The target is a bacterial response regulator receiver domain-containing protein.

Target sequence: MDRTPLILLAERDPYAADFTEHFLRTEGYEVNRVLSAEDALTSAAENPPDVVVVDLLISGANGQRLCSQLLERTRAAVIAISSLASAEAAYSVGAAAFLQKPIEPLELVTEVQKMLNPDAPYPEGKQP

Starting binder sequence: MSEKIRARMRRMLARMSEEDLREHLEFLEEFYEHFTDPVTRERIEEHYAGSLERLAEVERERRQ

The two are predicted to dock like this:
């Protein structure tokens, strides 16, 4: 049995987080939720995620910094989401994908699967 | 909603048991009342309709 992929969701808005988490869990992923950049870094250190989904407005202007810090400290791919930031801003700090809010949750699931399985039809960690 | 996303939605729904579908529908119903954003509401409506259609299919299969 493959290990269940762990997604770290860094999202301050509880309704957006609930919506996003619901679809991620429905696809068979485990989800850890954090509300701040500091908690994201602590959580990633304690429970290394396979993918991090970061709202770039978490902690105000510090979302881009958080992406850089996560990429330096973990092996996880980072997917950036934002109401305000551009895709260019997200990619400049190393995010592997960017989604504009309000997001379509199945588009996010698609990006997560790409990060977990960039080249294979049976990704390690994919749920049945 | 794009055809690519609709296809993914159908695949997700196909893996759900009847119980999972009913819980999913309840989530969408409750969530819908909390959003005023028209784009998000439209997306929830599309997911809800697809889920209802799938539940009807499951119910028909069970009766056969």
């Amino acid at each position: 049995m493959d290990r269940t992929p762990l997604i770290l969701l860094a999202e301050r808005d509880p309704y957006a987080a609930d919506f996003t988490e619901h679809f991620l869990r429905t696809e068979g992923y485990e989800v850890n939720r954090v509300l701040s950049a500091e908690d994201a870094l602590t959580s990633a250190a304690e429970n290394p995620p396979d993918v991090v989904v970061v709202d770039l407005l978490i902690s105000g202007a510090n979302g881009q910094r958080l992406c850089s810090q996560l990429l330096e400290r973990t092996r996880a791919a980072v997917i950036a989401i934002s109401s305000l930031a551009s895709a260019e801003a997200a990619y400049s700090v190393g995010a592997a994908a960017f989604l504009q809010k309000p997001i379509e949750p199945l588009e996010l699931v698609t990006e997560v699967q790409k990060m977990l399985n960039p080249d294979a039809p049976y990704p390690e960690g994919k749920q049945p | 909603m794009s055809e690519k996303i609709r296809a993914r939605m159908r695949r997700m729904l196909a893996r759900m048991s009847e119980e999972d579908l009913r819980e999913h529908l309840e989530f969408l119903e409750e969530f819908y009342e909390h959003f005023t954003d028209p784009v998000t509401r439209e997306r929830i409506e599309e997911h809800y309709a697809g889920s209802l259609e799938r539940l009807a299919e499951v119910e028909r299969e069970r009766r056969q």

Every structure and binding effect described here is a computed prediction, not a measurement.

## Design 1

The binder's M12, in helix 1, rests against target F23 and T26, while its H24, in helix 2, hydrogen-bonds to target H22 and touches F23. What follows from M12→N and H24→T?

The design ranks worse than the starting binder, which remains the template. No reliable bound structure emerges. Both replacements are smaller and polar, so they may leave target F23 poorly covered.

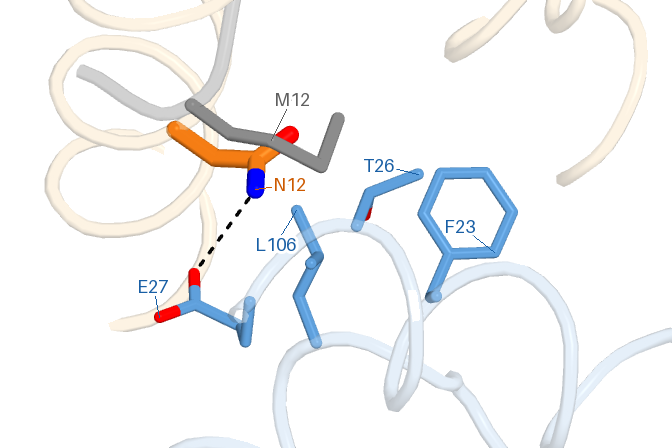
M12→N near target F23, T26, E27 and L106, with the old side chain gray, the new one orange and target residues blue. The close-ups each come from a single predicted structure, whose polar contacts are dashed; some don't hold up in repeat predictions, and the text doesn't count them.

## Design 2

Binder R15 forms a salt bridge with target E27, and loop residue M16 grazes target T26. How do R15→P and M16→Q fare?

Predicted affinity falls sharply, and the binder cannot be placed with confidence. Proline has no charge to pair with E27 and may distort the end of helix 1, though the glutamine could also contribute.

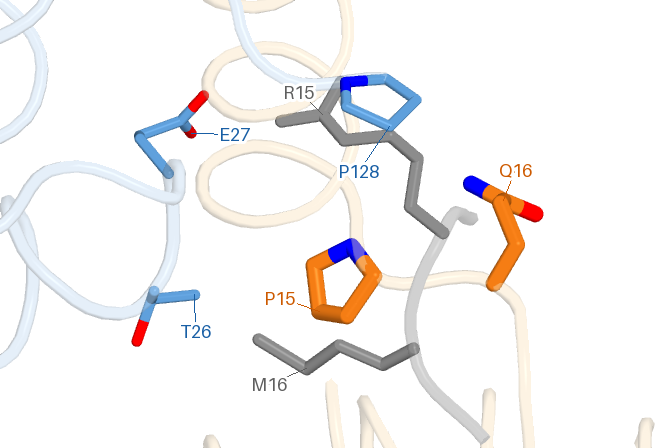
R15→P and M16→Q, laid onto the template's pose, near target T26 and E27.

## Design 3

R8, in binder helix 1, pairs with target E27, lies against L106 and V109, and hydrogen-bonds to T110 and Q113. F31, in helix 2, meets target Y15 and D18. What do R8→K and F31→Y do?

They are expected to help, and this design becomes the template. K8 gives up the salt bridge but touches target V109 and T110 and still bonds to Q113. Y31 adds contact with target F19 and a hydrogen bond to D18. Binder F35 also reaches target F19, and binder D37 reaches P102. These gains may outweigh the lost charge pair, but neither edit is tested alone.

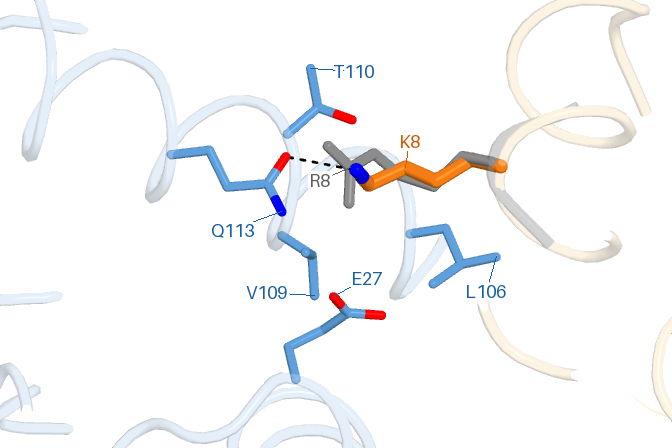
R8→K with target E27, L106, V109, T110 and Q113.

## Design 4

Binder F27 lies on target F19 and H22, loop residue D37 on target P102, and I44 of helix 3 on target F19. Where do F27→Q, D37→E and I44→V lead?

This combination is predicted to diminish binding. E37 and V44 keep their partners, but Q27 touches only H22. Binder Y31 leaves target Y15 and shifts its hydrogen bond to the backbone of D18. Less hydrophobic cover over target F19 is a plausible cause.

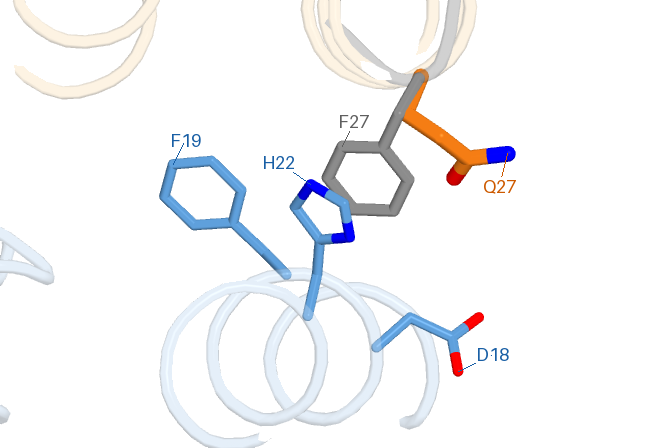
F27→Q beside target D18, F19 and H22.

## Design 5

In the template, L28 of helix 2 contacts target F19. R43 of helix 3 hydrogen-bonds to the backbone of target P102 and leans on E104. What is the effect of L28→F and R43→K?

The pair is expected to hurt, and the binder's placement becomes uncertain. Phenylalanine may crowd the space near F19, or lysine may miss the backbone bond; without a dependable structure, both are guesses.

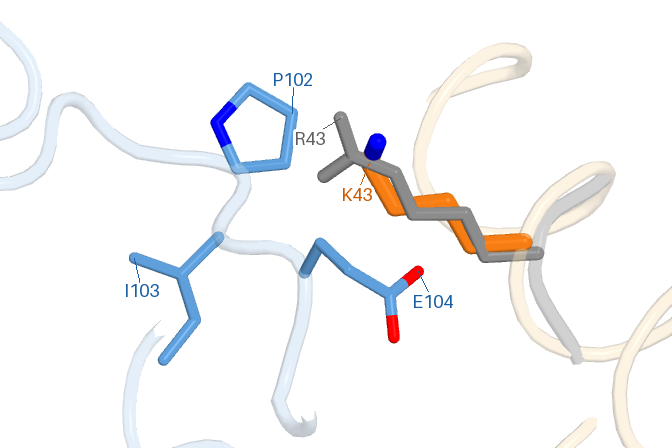
R43→K near target P102, I103 and E104.

## Design 6

Binder F27 covers target F19 and H22, while Y31 touches target Y15, D18 and F19 and bonds to D18. V39, in helix 3, sits against target P102. How does the binder respond to F27→W, Y31→W and V39→K?

It ranks worse. W27 loses F19, and W31 picks up H22 but loses Y15 and the hydrogen bond. K39 still meets P102, though binder D37 no longer does. Tryptophans one helical turn apart may be too bulky to sit as the smaller rings do.

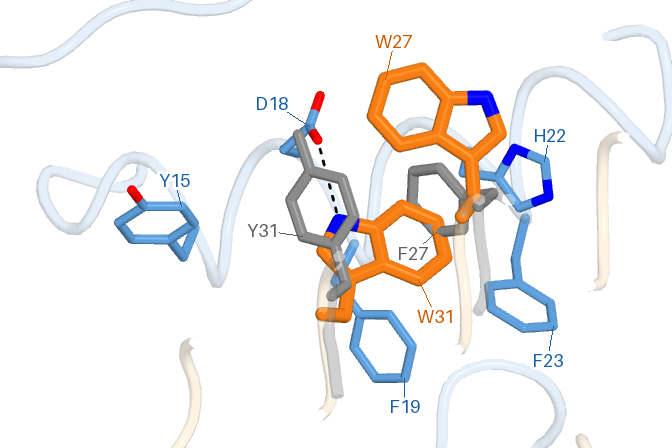
Y31→W and F27→W against target Y15, D18, F19, H22 and F23.

## Design 7

I5, in binder helix 1, nestles among target E104, L106 and E107, and H34, at the end of helix 2, touches target Y15. What comes of I5→R and H34→S?

The edits are expected to reduce affinity greatly, and no trustworthy complex is found. Although arginine might seem suited to the nearby glutamates, it probably replaces isoleucine's fit against L106 poorly. Serine may also weaken the helix end.

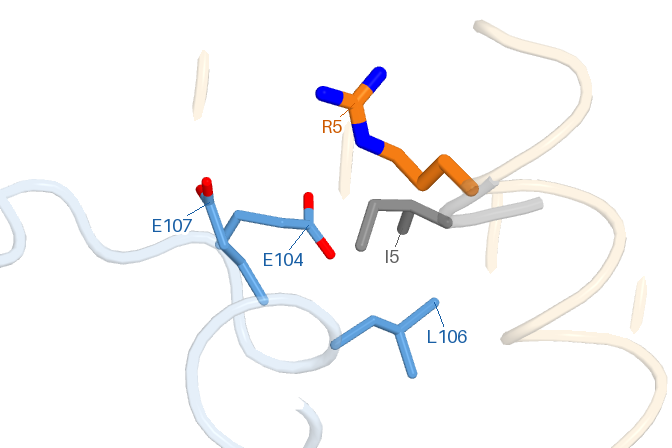
I5→R near target E104, L106 and E107.

## Design 8

Binder H24 hydrogen-bonds to target H22 and touches F23, while binder L28 and D37 contact target F19 and P102, respectively. What happens with H24→F, L28→I and D37→E?

The design ranks far worse, with no clear binding arrangement. Phenylalanine cannot make histidine's hydrogen bond, which threonine may also fail to reach in design 1. Isoleucine's branching could disturb helix 2 as well.

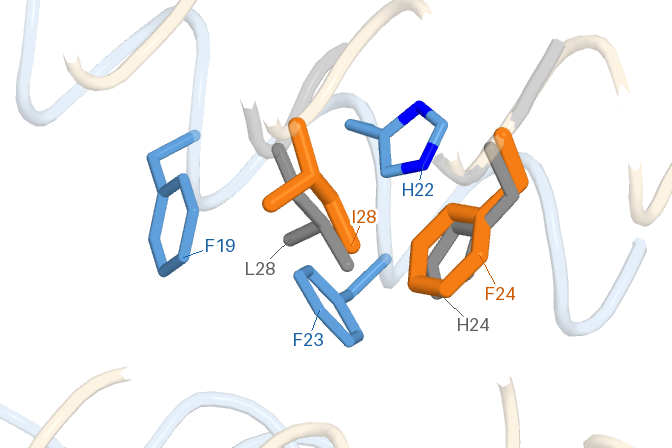
H24→F and L28→I, laid onto the template's pose, near target F19, H22 and F23.

## Design 9

In binder helix 2, E19 has no lasting target contact, Y31 touches target Y15, D18 and F19 and bonds to D18, and H34 meets Y15. What do E19→Q, Y31→M and H34→K bring?

Predicted affinity rises sharply, making this the new template. Q19 stays clear of the target, M31 lies on D18 and F19 without the hydrogen bond, and K34 keeps Y15. Binder F27 gains target D18, while binder D37 slips from P102. Flexible methionine may let the helix settle better, and the added net positive charge may suit this acidic target. The contacts alone do not explain so large a gain.

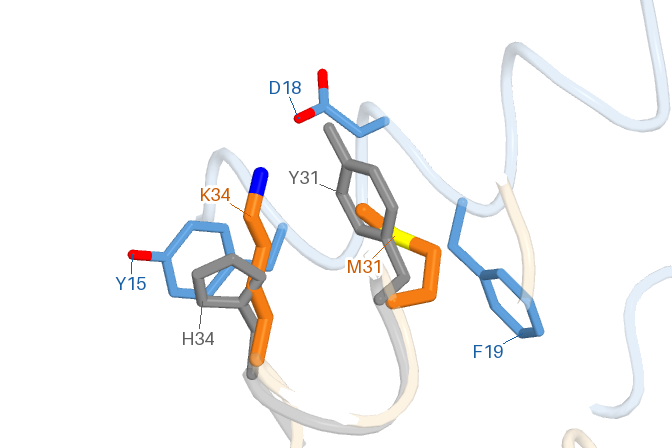
Y31→M and H34→K with target Y15, D18 and F19.

## Design 10

Binder F27 now spans target D18, F19 and H22, while binder D37 only brushes target P102. How do F27→N and D37→I turn out?

They are expected to hurt badly, leaving the binding position unresolved. Small, polar asparagine probably cannot replace the ring's broad contact, echoing glutamine in design 4. Isoleucine may also be a poor fit for the loop.

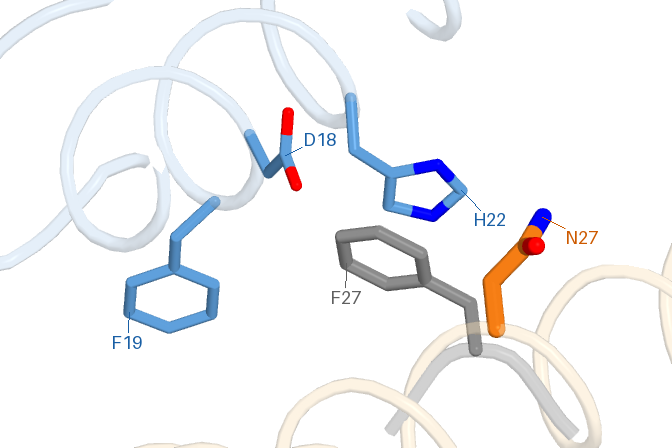
F27→N near target D18, F19 and H22.

## Design 11

Next to the patch that binder F27 covers (target D18, F19 and H22), the binder's loop residue F35 contacts target Y15, A16 and F19. What results from F27→S and F35→E?

Predicted affinity falls steeply. S27 retains only H22, and E35 scarcely reaches Y15. Binder L28, M31 and T40 pick up target F23, H22 and F19, respectively, but apparently cannot make up for the missing aromatic rings.

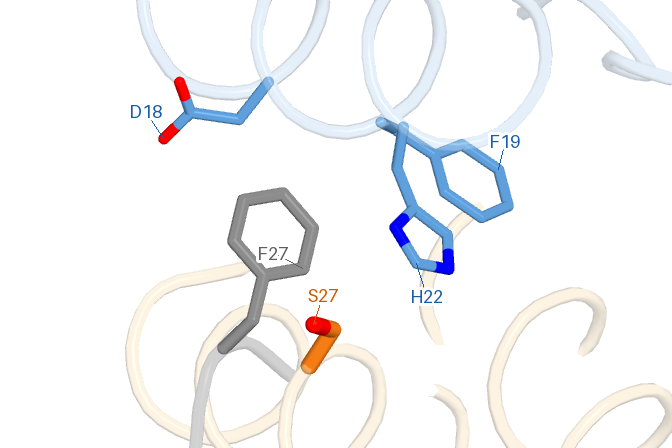
F27→S beside target D18, F19 and H22.

## Design 12

In binder helix 3, R43 hydrogen-bonds to the backbone of target P102 and I103 and lies along I103 and E104. L52 makes no consistent target contact. What do R43→M and L52→E change?

They are predicted to boost binding, and both enter the template. M43 keeps the contact with I103 and E104 without the hydrogen bonds, and E52 stays off the target. Methionine may fill this spot without the cost of burying a charge, though an indirect effect of E52 cannot be excluded.

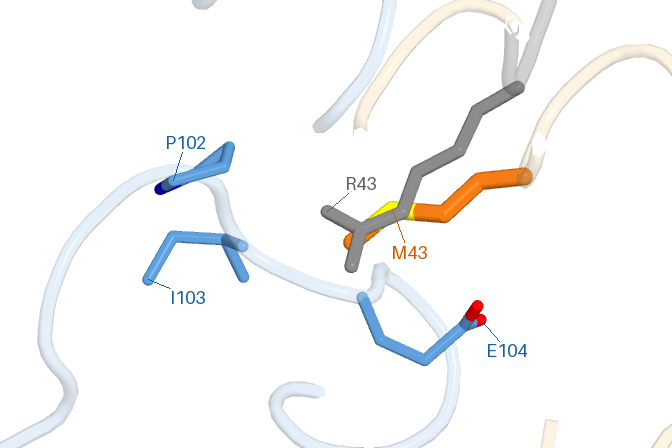
R43→M against target P102, I103 and E104.

## Design 13

Binder K4 sits near the like-charged target K114, binder R11 forms a salt bridge with target E124, and binder M43 touches target I103 and E104. What is the outcome of K4→Y, R11→T and M43→Y?

The design ranks worse. Y4 meets target T110, and T11 loses the salt bridge. Y43 reaches target F19, F23, E104 and P105 and bonds to the backbone of L106. However, binder I5 loses E104, and binder K8 loses L106 and V109. The weakened hold of helix 1 may outweigh the new contacts.

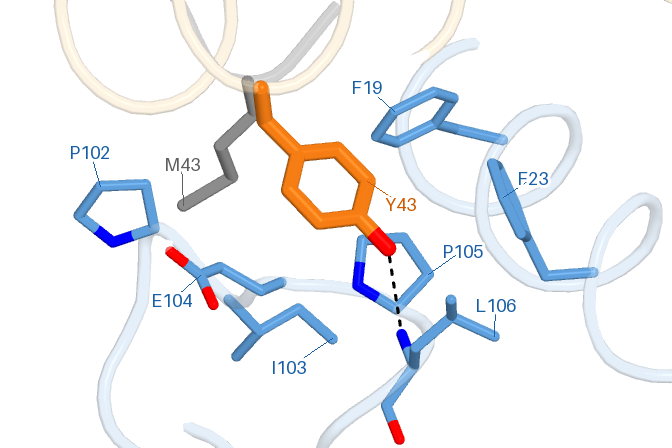
M43→Y among target F19, F23, I103, E104, P105 and L106.

## Design 14

Binder K4 lies close to target K114, T40 in helix 3 skims target F19 and P102, and M43 rests on target I103 and E104. Do K4→M, T40→Y and M43→I make a difference?

Predicted affinity stays about level, so the template is kept. M4 removes the like-charge pairing but finds no steady partner. Y40 sits more fully on F19 and P102, I43 trades I103 for F19, and binder M31 gains target Y15. The site seems to tolerate this hydrophobic arrangement without rewarding it.

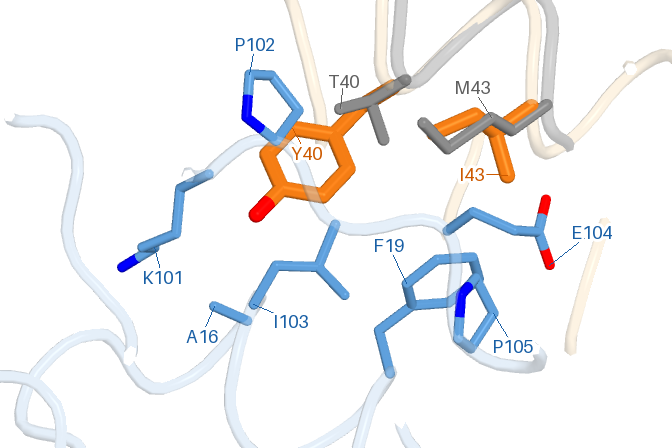
M43→I and T40→Y near target F19, P102, I103 and E104.

## Design 15

Neither A7 in binder helix 1 nor E46 in helix 3 has a persistent target contact. What should be expected of A7→P and E46→D?

The design ranks about the same and is not adopted. The new residues also stay off the target, although binder I5 loses target E107 and binder K8 loses V109 and its bond to Q113. Proline may disturb the start of helix 1, but at little apparent cost.

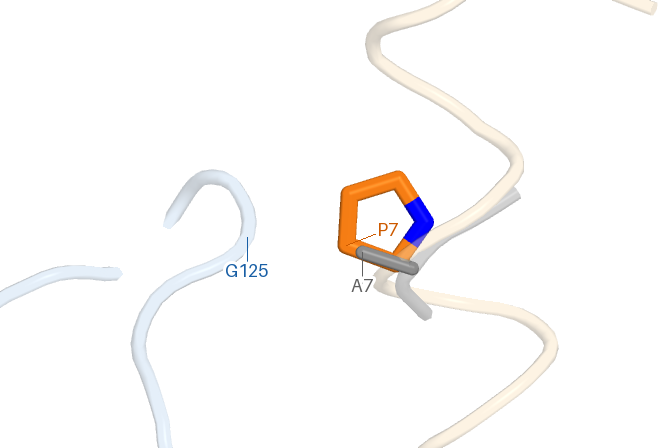
A7→P with target G125.

## Design 16

Binder M12 contacts target F23 and T26, binder F35 covers target Y15, A16 and F19, and binder V39 touches target P102. How do M12→W, F35→W and V39→I perform?

They are predicted to diminish binding severely. W12 adds target L106 and a hydrogen bond to E27, and I39 keeps P102, but W35 loses F19. Binder I5 also loses L106, and binder K8 loses V109 and Q113. The extra bulk probably displaces neighbors from useful positions.

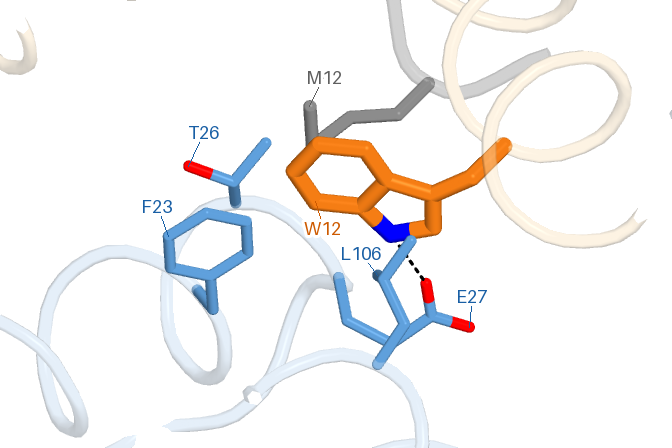
M12→W among target F23, T26, E27 and L106.

## Design 17

Binder K34 leans on target Y15, and binder D37 makes glancing contact with target P102. What follows from K34→A and D37→E?

Predicted binding is essentially unchanged, and the template stays. A34 still touches Y15, and E37 still grazes P102. This suggests that lysine's length and charge are dispensable here and are unlikely to be the main source of the gain in design 9.

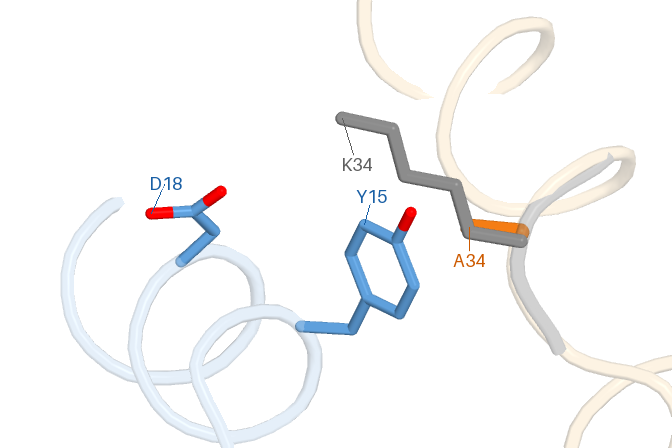
K34→A beside target Y15 and D18.

## Design 18

Starting again from binder K34 against target Y15 and binder D37 at the edge of target P102, what do K34→S and D37→P do?

This design ranks far worse. S34 keeps Y15, while P37 just reaches target D13. Binder F35 loses Y15 and F19, and binder F27 loses D18, despite new contacts from M31 and M43. Proline may reshape the loop that positions F35. Serine, which favors helices less than alanine and also appears in design 7, may share the blame.

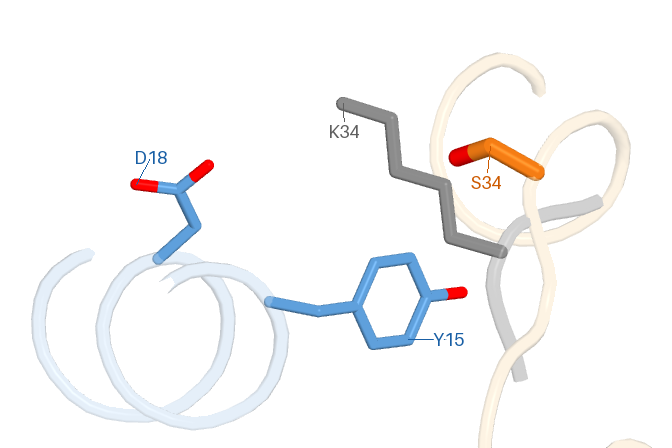
K34→S beside target Y15 and D18.

## Design 19

Binder M1 brushes target E104, binder K4 is near target K114, and binder F27 spans target D18, F19 and H22. Where do M1→L, K4→R and F27→P leave the binder?

They are expected to reduce affinity substantially. L1 settles against E104, and R4 forms a salt bridge with target E107, but P27 retains only H22. Binder K8 and M9 lose target V109 and L106, respectively. Proline removes the ring and probably bends helix 2, outweighing the gains.

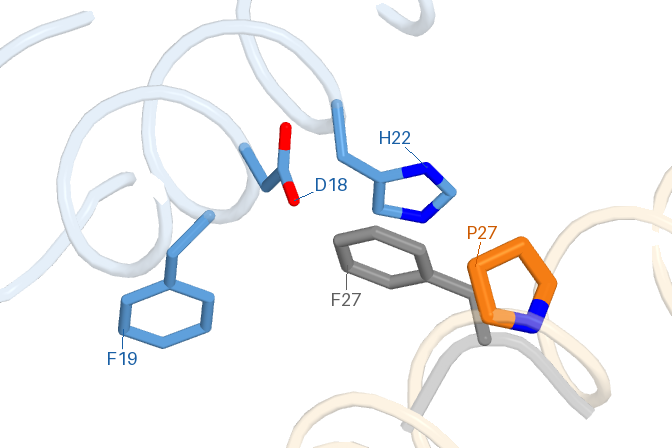
F27→P beside target D18, F19 and H22.

## What the predictions favor

Design 12 is the best overall and ranks far better than the start. It carries R8→K, E19→Q, F31→M (by way of tyrosine), H34→K, R43→M and L52→E, and its interface is predicted with confidence.

Final binder sequence: MSEKIRAKMRRMLARMSEQDLREHLEFLEEMYEKFTDPVTREMIEEHYAGSEERLAEVERERRQ

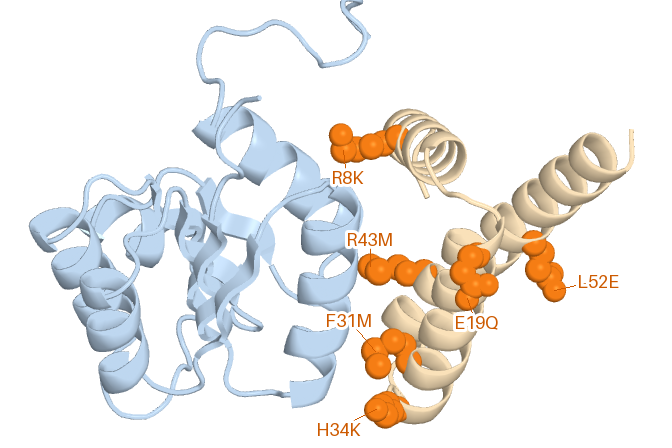
The whole final complex, with the target pale blue, the binder pale orange and the side chains that differ from the start as orange spheres.

The predictions favor well-fitted hydrophobic cover over target Y15, F19, F23 and L106. Binder F27 and F35 supply phenylalanine rings around target F19, supported by M31 and I44. Every design replacing either ring ranks worse, although always with other edits present. Binder I5, M9, M12 and H47 cover the patch formed by target F23 and L106. At binder position 43, an uncharged, medium-sized side chain appears to suit the surface near target I103 and E104.

Polar contacts frame this core: binder H24 with target H22, H47 with E104, K8 with Q113, R15 with E27 and R11 with E124. Binder position 34 accepts lysine or alanine, and position 37 aspartate or glutamate.

The predictions argue against polar replacements at binder positions 5, 12, 27 and 35, tryptophan in the closely fitted sites, serine at 34, and proline at 15, 27 or 37. These warnings all come from combined edits, but they suggest that preserving the fit of the hydrophobic core matters more than adding contacts.